# A nanobody against a RelE/ParE family toxin

The target is a type II toxin-antitoxin system RelE/ParE family toxin from Longimicrobium sp.

Target sequence: MARGLIWTDPVLEDIEELASTLERYSSAYSVTVVRALRKQAERLPLFPFSGRIVPEWGNPAYREVIVFRRYRLIYRLEPEVVIIETVQDTRIPLPGWH

Starting nanobody, numbered sequentially along the chain: QVQLVESGGGSAQPGGSLRLSCAVSGSLFNLKAMGWFRQAPGKQRELVARIRAGTGYINYADSVKGRFTISRDNGWNTVYLQSNSLKPEDSAVYYCNVRLIPSGSYSVEDYWGQGTQVTVSS

Folding the sequences together gives this model.
Amino acid sequence: MARGLIWTDPVLEDIEELASTLERYSSAYSVTVVRALRKQAERLPLFPFSGRIVPEWGNPAYREVIVFRRYRLIYRLEPEVVIIETVQDTRIPLPGWH
Amino acid sequence: QVQLVESGGGSAQPGGSLRLSCAVSGSLFNLKAMGWFRQAPGKQRELVARIRAGTGYINYADSVKGRFTISRDNGWNTVYLQSNSLKPEDSAVYYCNVRLIPSGSYSVEDYWGQGTQVTVSS
């Protein structure tokens, strides 16, 4: 059985703000980015190790996939669930584990 | 576990400027946002400016747009608020805020500094 998929409230807020920002430039592009993030997240229960370990954190429970070479979709693995933690712009520093 | 220490508050005349600083220490694992809130007597605490850690997007309250500028260092160890063209309605206690999700949690947590008073005389 594939793992469940959980979207955290903070990540949904991040996606809403990203979508709003992108819509100022192109509504079609905003829709495309949000759909791509959702599609990538929906594959993760079937392929939970497909993302690389987040290099800034170095913790094997936290992995990421990159969408459009721009958006880091960061997720946490638990035995029964994949939890979508963060959408991170690749150009913004992510604080380290320490 | 996160400690926040504000500085730079004080008195200003209308049209003046103040630069607030917030020294941030402790673990910033899964940081969501850093920012400034303020609370005037008899009013609810309100957002002034916030930087989203993931996207870099900055939100300002409408009342401060064009007058206040939020910034941070690369390491997220200091967040600043440059407050220009100050008005008496800007008088409040200003609070630094860090929002993050602790390791293994589903819930966001907010950390607050002790606050620094800003007083703009008439």

All structures and binding outcomes here were computed, and none was tested by experiment.

## 1. G54->S

G54, in the binder's CDR2, formed a backbone-to-backbone hydrogen bond with target D89. With serine there, predicted affinity was essentially unchanged, and the starting sequence remained the working design. S54 kept the backbone bond and added a hydrogen bond to target D14, while binder T55 met target L18. The site evidently had room for a small side chain.

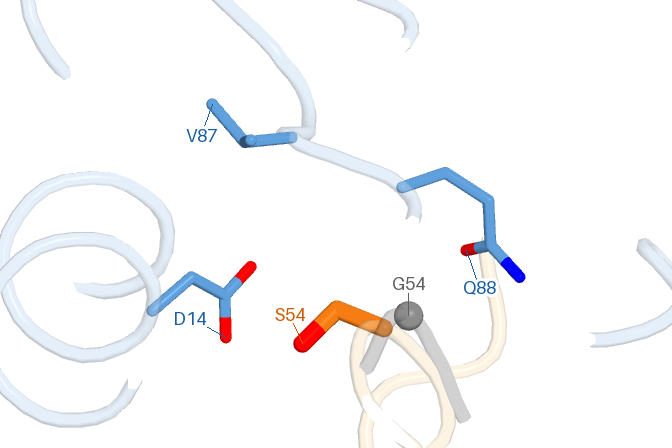
G54->S near target D14, V87 and Q88, with the old side chain in gray, the new one in orange and target residues in blue. Each close-up shows one of several predicted models, with close polar atoms joined by dashes; the text follows the consensus of the predictions, so the two can differ.

## 2. G54->S and I101->Y

The serine edit was paired with one in CDR3, where I101 lay against target P10. This mutant was a better predicted binder and became the working design. Y101 also rested on P10, and S54 kept the bond to target D89. Since serine alone had made no difference, the tyrosine probably supplied the gain, perhaps because an aromatic face suits a proline ring.

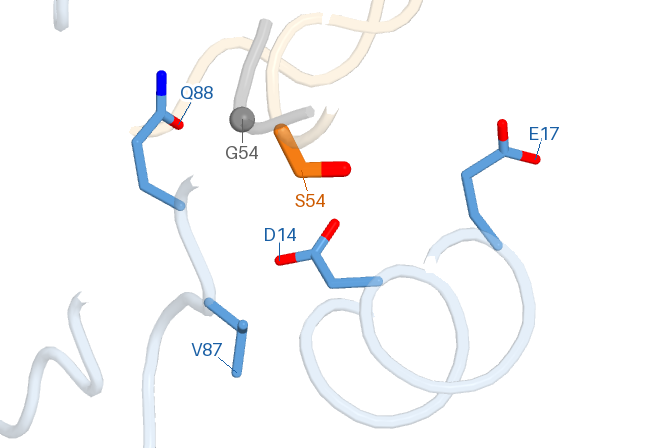
G54->S with target D14, E17, V87 and Q88.

## 3. F29->D and R52->E

F29 in CDR1 nestled against target W57, Y62 and W97, and R52 in CDR2 formed a salt bridge with target E17. Predicted affinity fell sharply, and the mutant could not be placed reliably on the target. Either edit could have been responsible: one put a charge against aromatic rings, and the other turned an attraction to E17 into a likely repulsion.

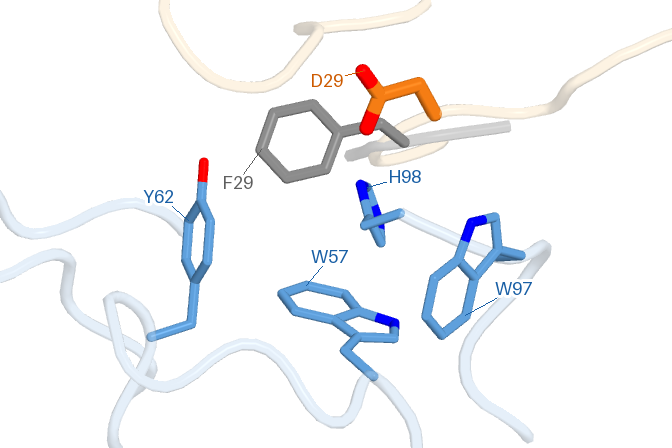
F29->D with target W57, Y62, W97 and H98.

## 4. S54->F and Y101->N

Binder S54 held target D89 through its backbone, and Y101 covered target P10. The mutant ranked lower in the prediction. F54 spread across target D14, L18, Y71 and V87 through D89, and N101 still touched P10, but binder R72 and N74 lost target P93. Bulk at 54 may have nudged the binder away, or the smaller residue at 101 may have covered the proline less well.

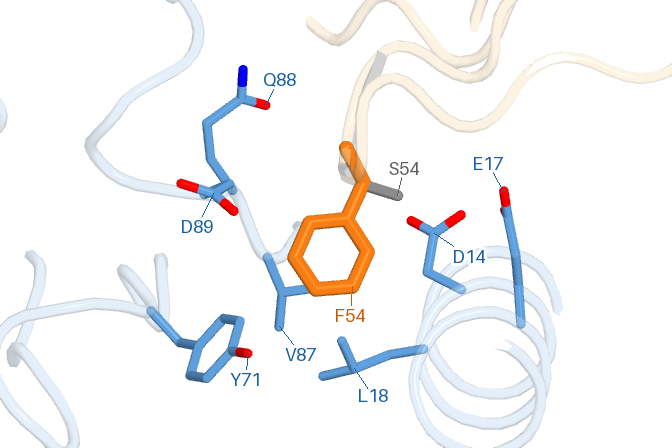
S54->F with target D14, L18, Y71, V87, Q88 and D89.

## 5. K32->Y and Y57->F

K32 in CDR1 touched target P10 and formed a salt bridge with D14, while binder Y57 in CDR2 hydrogen-bonded to target R24. The prediction put this mutant level with the working design, which was retained. The binder shifted: Y32 hydrogen-bonded to target E13, F57 lay along E17, L18 and T21, and binder R52 traded target E17 for D14. The new contacts apparently made up for those lost.

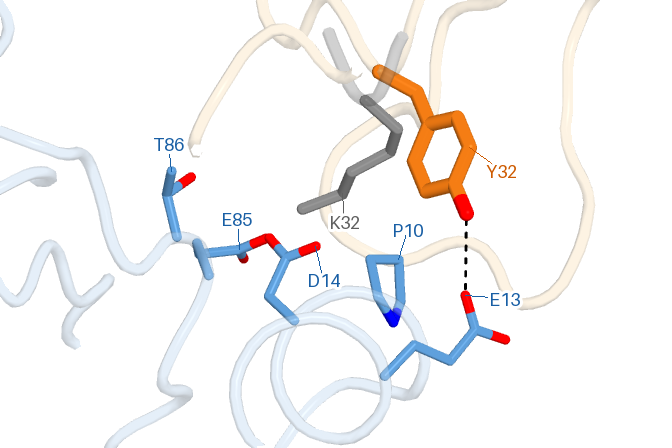
K32->Y with target P10, E13, D14, E85 and T86.

## 6. L28->I

L28 in CDR1 rested on target P95. The isoleucine mutant came out ahead in the prediction and was carried forward. I28 only grazed target P95 and G96, so its own contacts did not explain the gain. Elsewhere, binder K32 reached target E13 and Y101 reached D9, suggesting that the β-branched side chain changed how the loops settled.

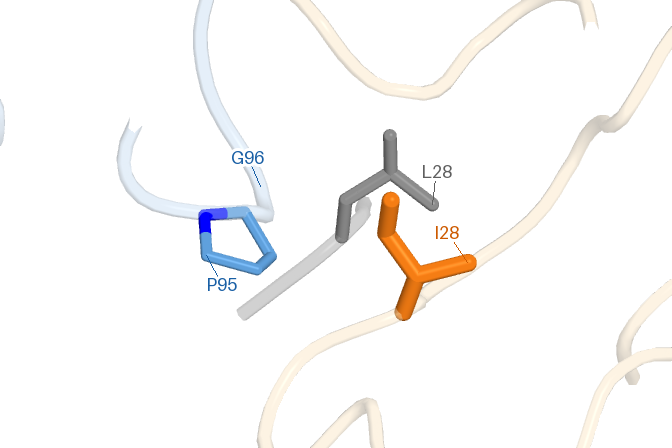
L28->I with target P95 and G96.

## 7. A53->S and S54->R

The backbone of binder A53 hydrogen-bonded to target Q88, and S54 touched D14 while bonding to D89. Predicted affinity held steady, and neither edit was kept. Both backbone bonds survived, and R54 added a salt bridge to target D14 and hydrogen bonds to T86 and Q88. However, binder F29 lost target Y62 and K32 lost E13. Those losses, or the cost of immobilizing a long side chain, may have cancelled the benefit.

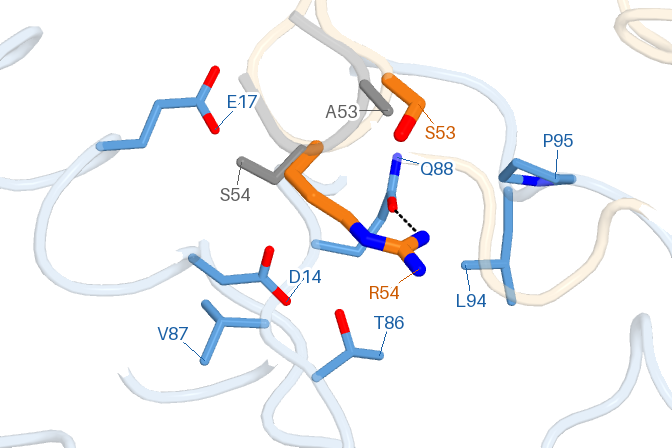
S54->R and A53->S with target D14, E17, T86, V87 and Q88.

## 8. F29->L and Y57->K

Binder F29 lay against target W57 and Y62, and binder Y57 against target T21 and R24. This mutant was expected to be a much weaker binder. L29 touched target W57 and W97 but not Y62, K57 merely brushed T21, and binder R99 lost its salt bridge to E13. Leucine may have fitted the aromatic patch poorly, and lysine may have been repelled by R24, but the two effects could not be separated.

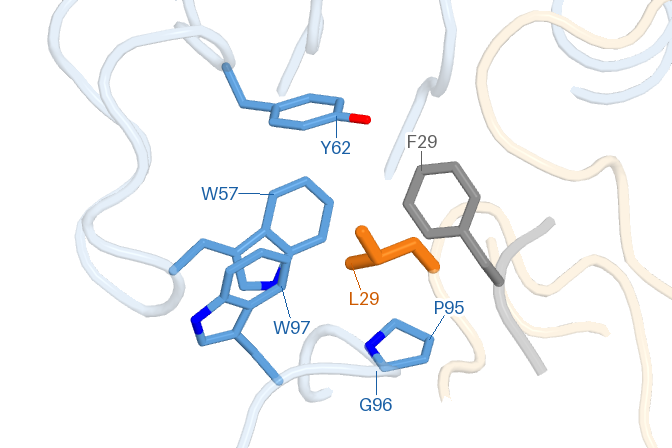
F29->L with target W57, Y62, P95, G96 and W97.

## 9. I28->T and K32->S

Binder I28 made only glancing contact with target P95 and G96, whereas K32 touched P10 and E13, bonded to the P10 backbone and paired with D14. The mutant fell far behind in the prediction, with no dependable binding position. Serine was probably too short to replace lysine against this acidic helix, although the more polar residue at 28 could also have contributed.

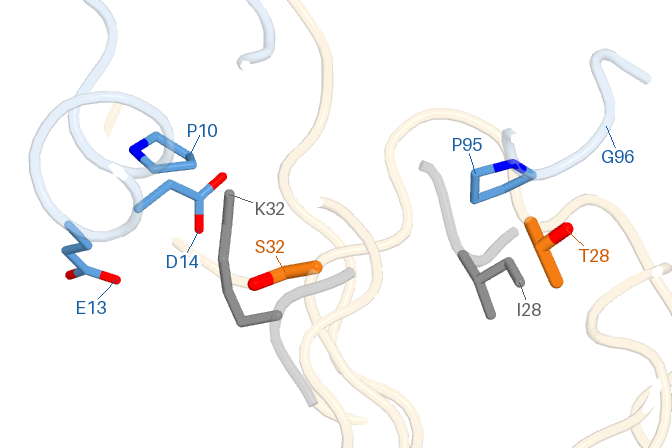
K32->S and I28->T with target P10, E13, D14, P95 and G96.

## 10. M34->L and Y57->H

Binder M34 had no lasting contact with the target, and binder Y57 touched target T21 and R24, hydrogen-bonding to the latter. Predicted affinity rose, and both edits entered the working design. L34 likewise stayed off the target, H57 leaned on R24 without the hydrogen bond, and framework W76 gained target I92. The smaller ring or a subtle repacking around 34 may have improved the fit, but neither edit was tested alone.

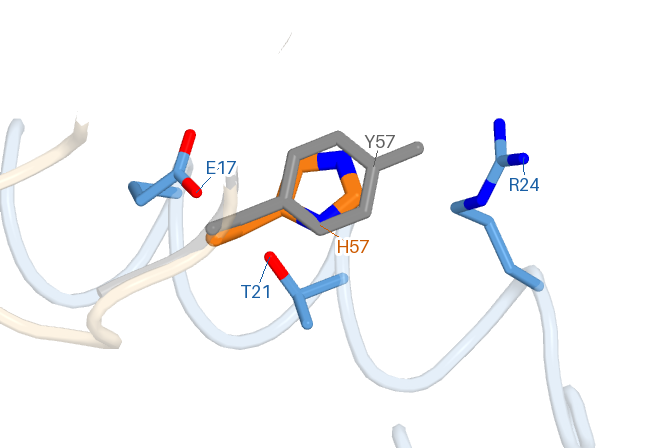
Y57->H with target E17, T21 and R24.

## 11. I28->L

This edit restored the original leucine in place of binder I28, which skimmed target P95 and G96. The result was a poorer predicted binder. L28 regained firm contact with P95, but binder K32 lost target E13 and R72 lost P93. Together with mutant 6, this suggested that isoleucine mattered through its effect on other contacts.

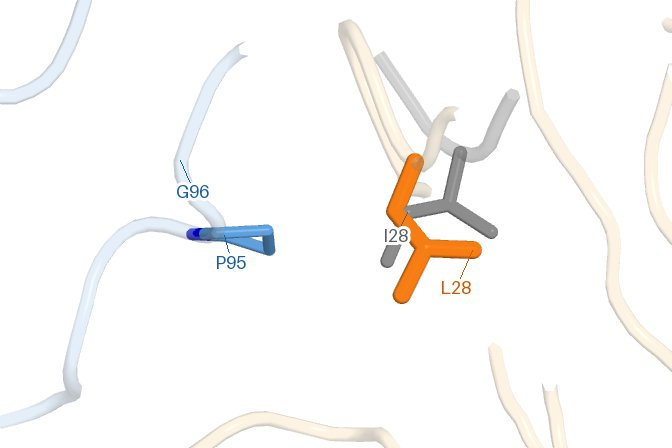
I28->L with target P95 and G96.

## 12. N30->K and H57->F

N30 in CDR1 lightly touched target P10 and T86, and binder H57 rested on target R24. The mutant came out behind in the prediction. K30 formed a salt bridge with target E85 and F57 touched T21 and R24, while binder K32 lost P10. A second lysine may have disturbed K32, though the change of ring at 57 could equally have been the cause.

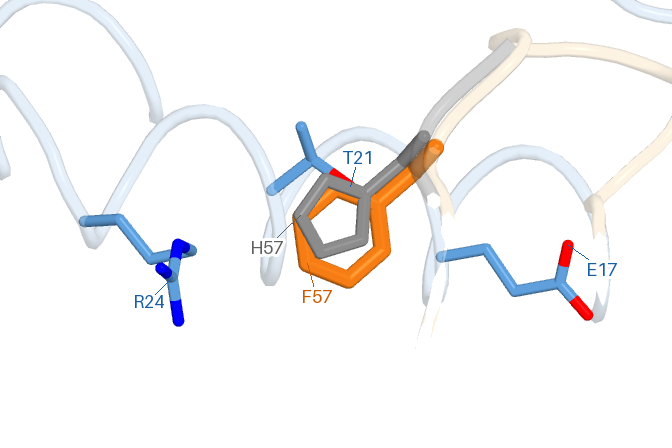
H57->F with target E17, T21 and R24.

## 13. T55->Y

T55 in CDR2 hydrogen-bonded to target E17 and sat against L18. With tyrosine, predicted affinity dropped steeply. Y55 touched target D14, L18, V87 and D89 and bonded to the backbones of D14 and V87, but gave up E17. Binder K32 also lost target E13, and R72 lost P93. The large ring probably wedged between the target's helix and strand at the expense of the surrounding fit.

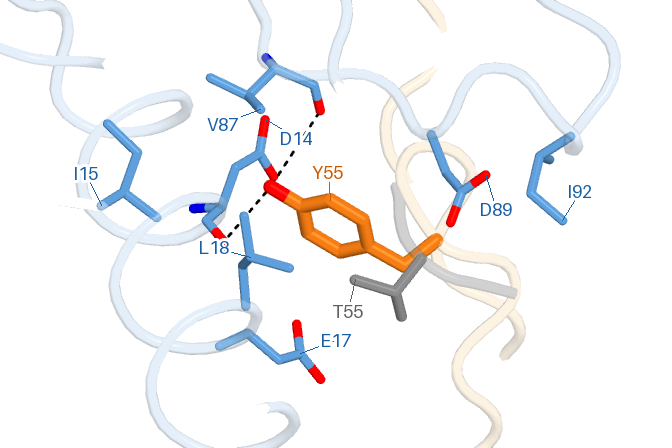
T55->Y with target D14, E17, L18, V87 and D89.

## 14. S54->D and Y101->F

Binder S54 touched target D14 and bonded to the D89 backbone, while Y101 covered D9 and P10 and hydrogen-bonded to E13. The mutant ranked far lower, and the prediction yielded no trustworthy complex. Aspartate beside D14 and D89 would likely be repelled, and phenylalanine lacks the hydroxyl that could bond to E13. Either or both may have caused the loss.

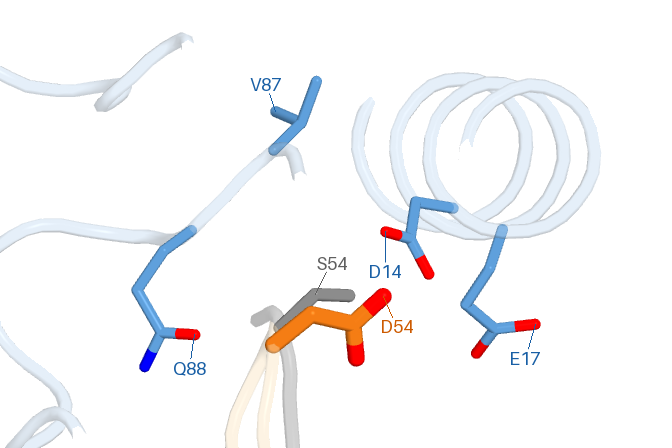
S54->D with target D14, E17, V87 and Q88.

## 15. N30->K and K32->Y

Binder N30 lay loosely by target P10 and T86, and K32 engaged P10, E13 and D14. This combination was expected to be a weaker binder. K30 again paired with target E85, and Y32 touched P10 and bonded to E13. Binder R52 took up D14, but both R52 and T55 lost their packing against E17. The bridge to E85 had now appeared twice without a net gain, and here it may not have offset the rearrangement along the helix.

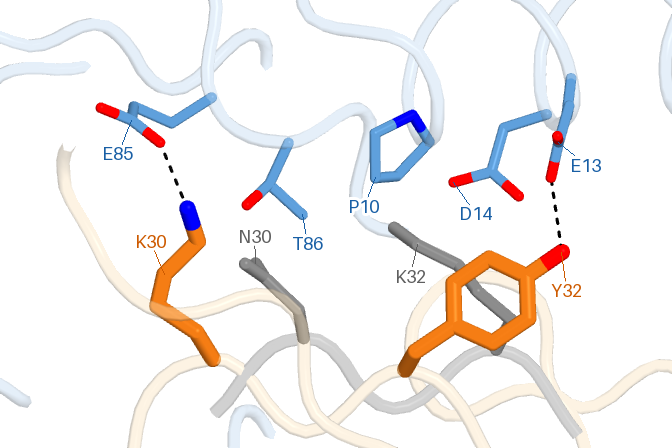
K32->Y and N30->K with target P10, E13, D14, E85 and T86.

## 16. F29->E and L31->R

Binder F29 sat among target W57, Y62 and W97, and nearby L31 rested on target P95. Predicted affinity fell a long way, and no convincing binding position emerged. Both edits put charged groups against a largely nonpolar surface, where shedding their water would probably have cost more than any contact repaid.

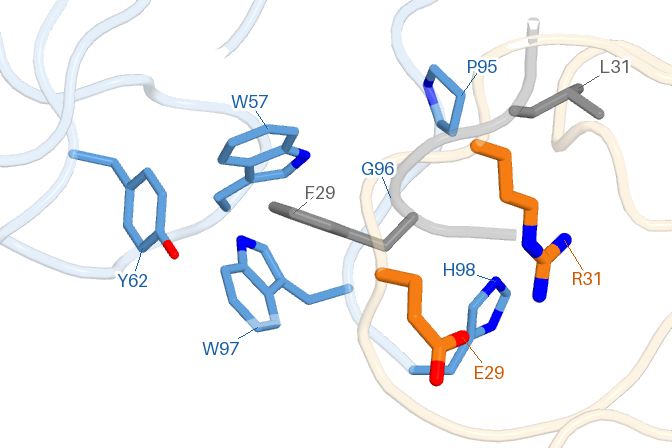
F29->E and L31->R with target W57, Y62, P95 and W97.

## 17. F29->D

Here the aspartate edit was made alone, replacing the binder ring that contacted target W57, Y62 and W97. The mutant was a far poorer predicted binder. D29 left W57 and Y62 and only brushed G96 and W97, while binder K32 and Y101 lost contacts with target E13. This edit was enough for a large loss by itself, supporting the view that F29 anchored the binder on the aromatic patch.

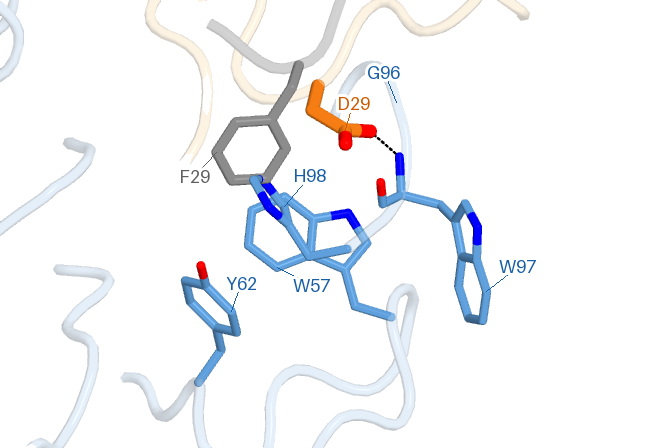
F29->D with target W57, Y62, G96, W97 and H98.

## What the predictions favor

The best design was mutant 10, carrying L28->I, M34->L, G54->S, Y57->H and I101->Y. It was expected to be a much stronger binder than the starting nanobody, and its interface was modelled with confidence.

Final sequence: QVQLVESGGGSAQPGGSLRLSCAVSGSIFNLKALGWFRQAPGKQRELVARIRASTGHINYADSVKGRFTISRDNGWNTVYLQSNSLKPEDSAVYYCNVRLYPSGSYSVEDYWGQGTQVTVSS

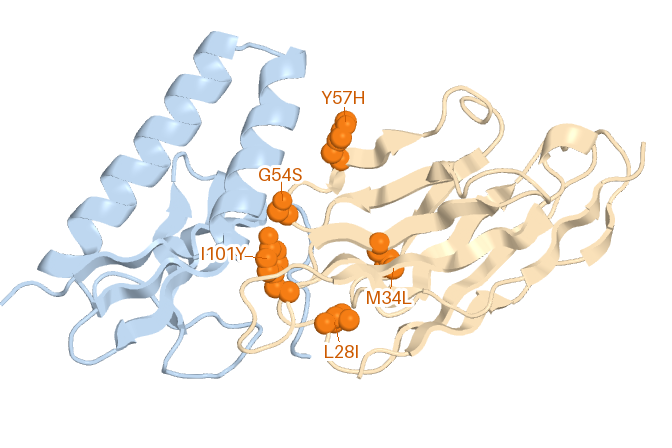
The final complex, with the target in pale blue, the binder in pale orange and side chains that differ from the start as orange spheres.

The predictions favor nonpolar cover for the target's aromatic patch and C-terminal loop. Binder F29 met target W57, Y62 and W97, and every mutant that replaced it ranked far lower. Binder L31 and framework R72, N74 and W76 covered target I92, P93 and P95. At binder position 28, isoleucine was preferred to leucine despite touching the target less.

Along the target's acidic helix, they favor positive charges and hydrogen-bond donors: binder K32 for D14, R52 for E13 and E17, R99 for E13, and a compact T55 for E17 and L18. Tyrosine at 101 both covered target P10 and bonded to E13. Binder positions 53 and 54 held target Q88 and D89 through the backbone, with serine sufficient at 54. Histidine at 57 suited target R24, though it was only introduced together with L34.

The clearest things to avoid are aspartate at 29 and a bulky ring at 55. On the weaker evidence of paired edits, the predictions also disfavor acids at 52 or 54, lysine at 30 or 57, arginine at 31 and serine at 32. Extra contacts at one position were no guarantee of a better predicted binder when the rest of the interface loosened.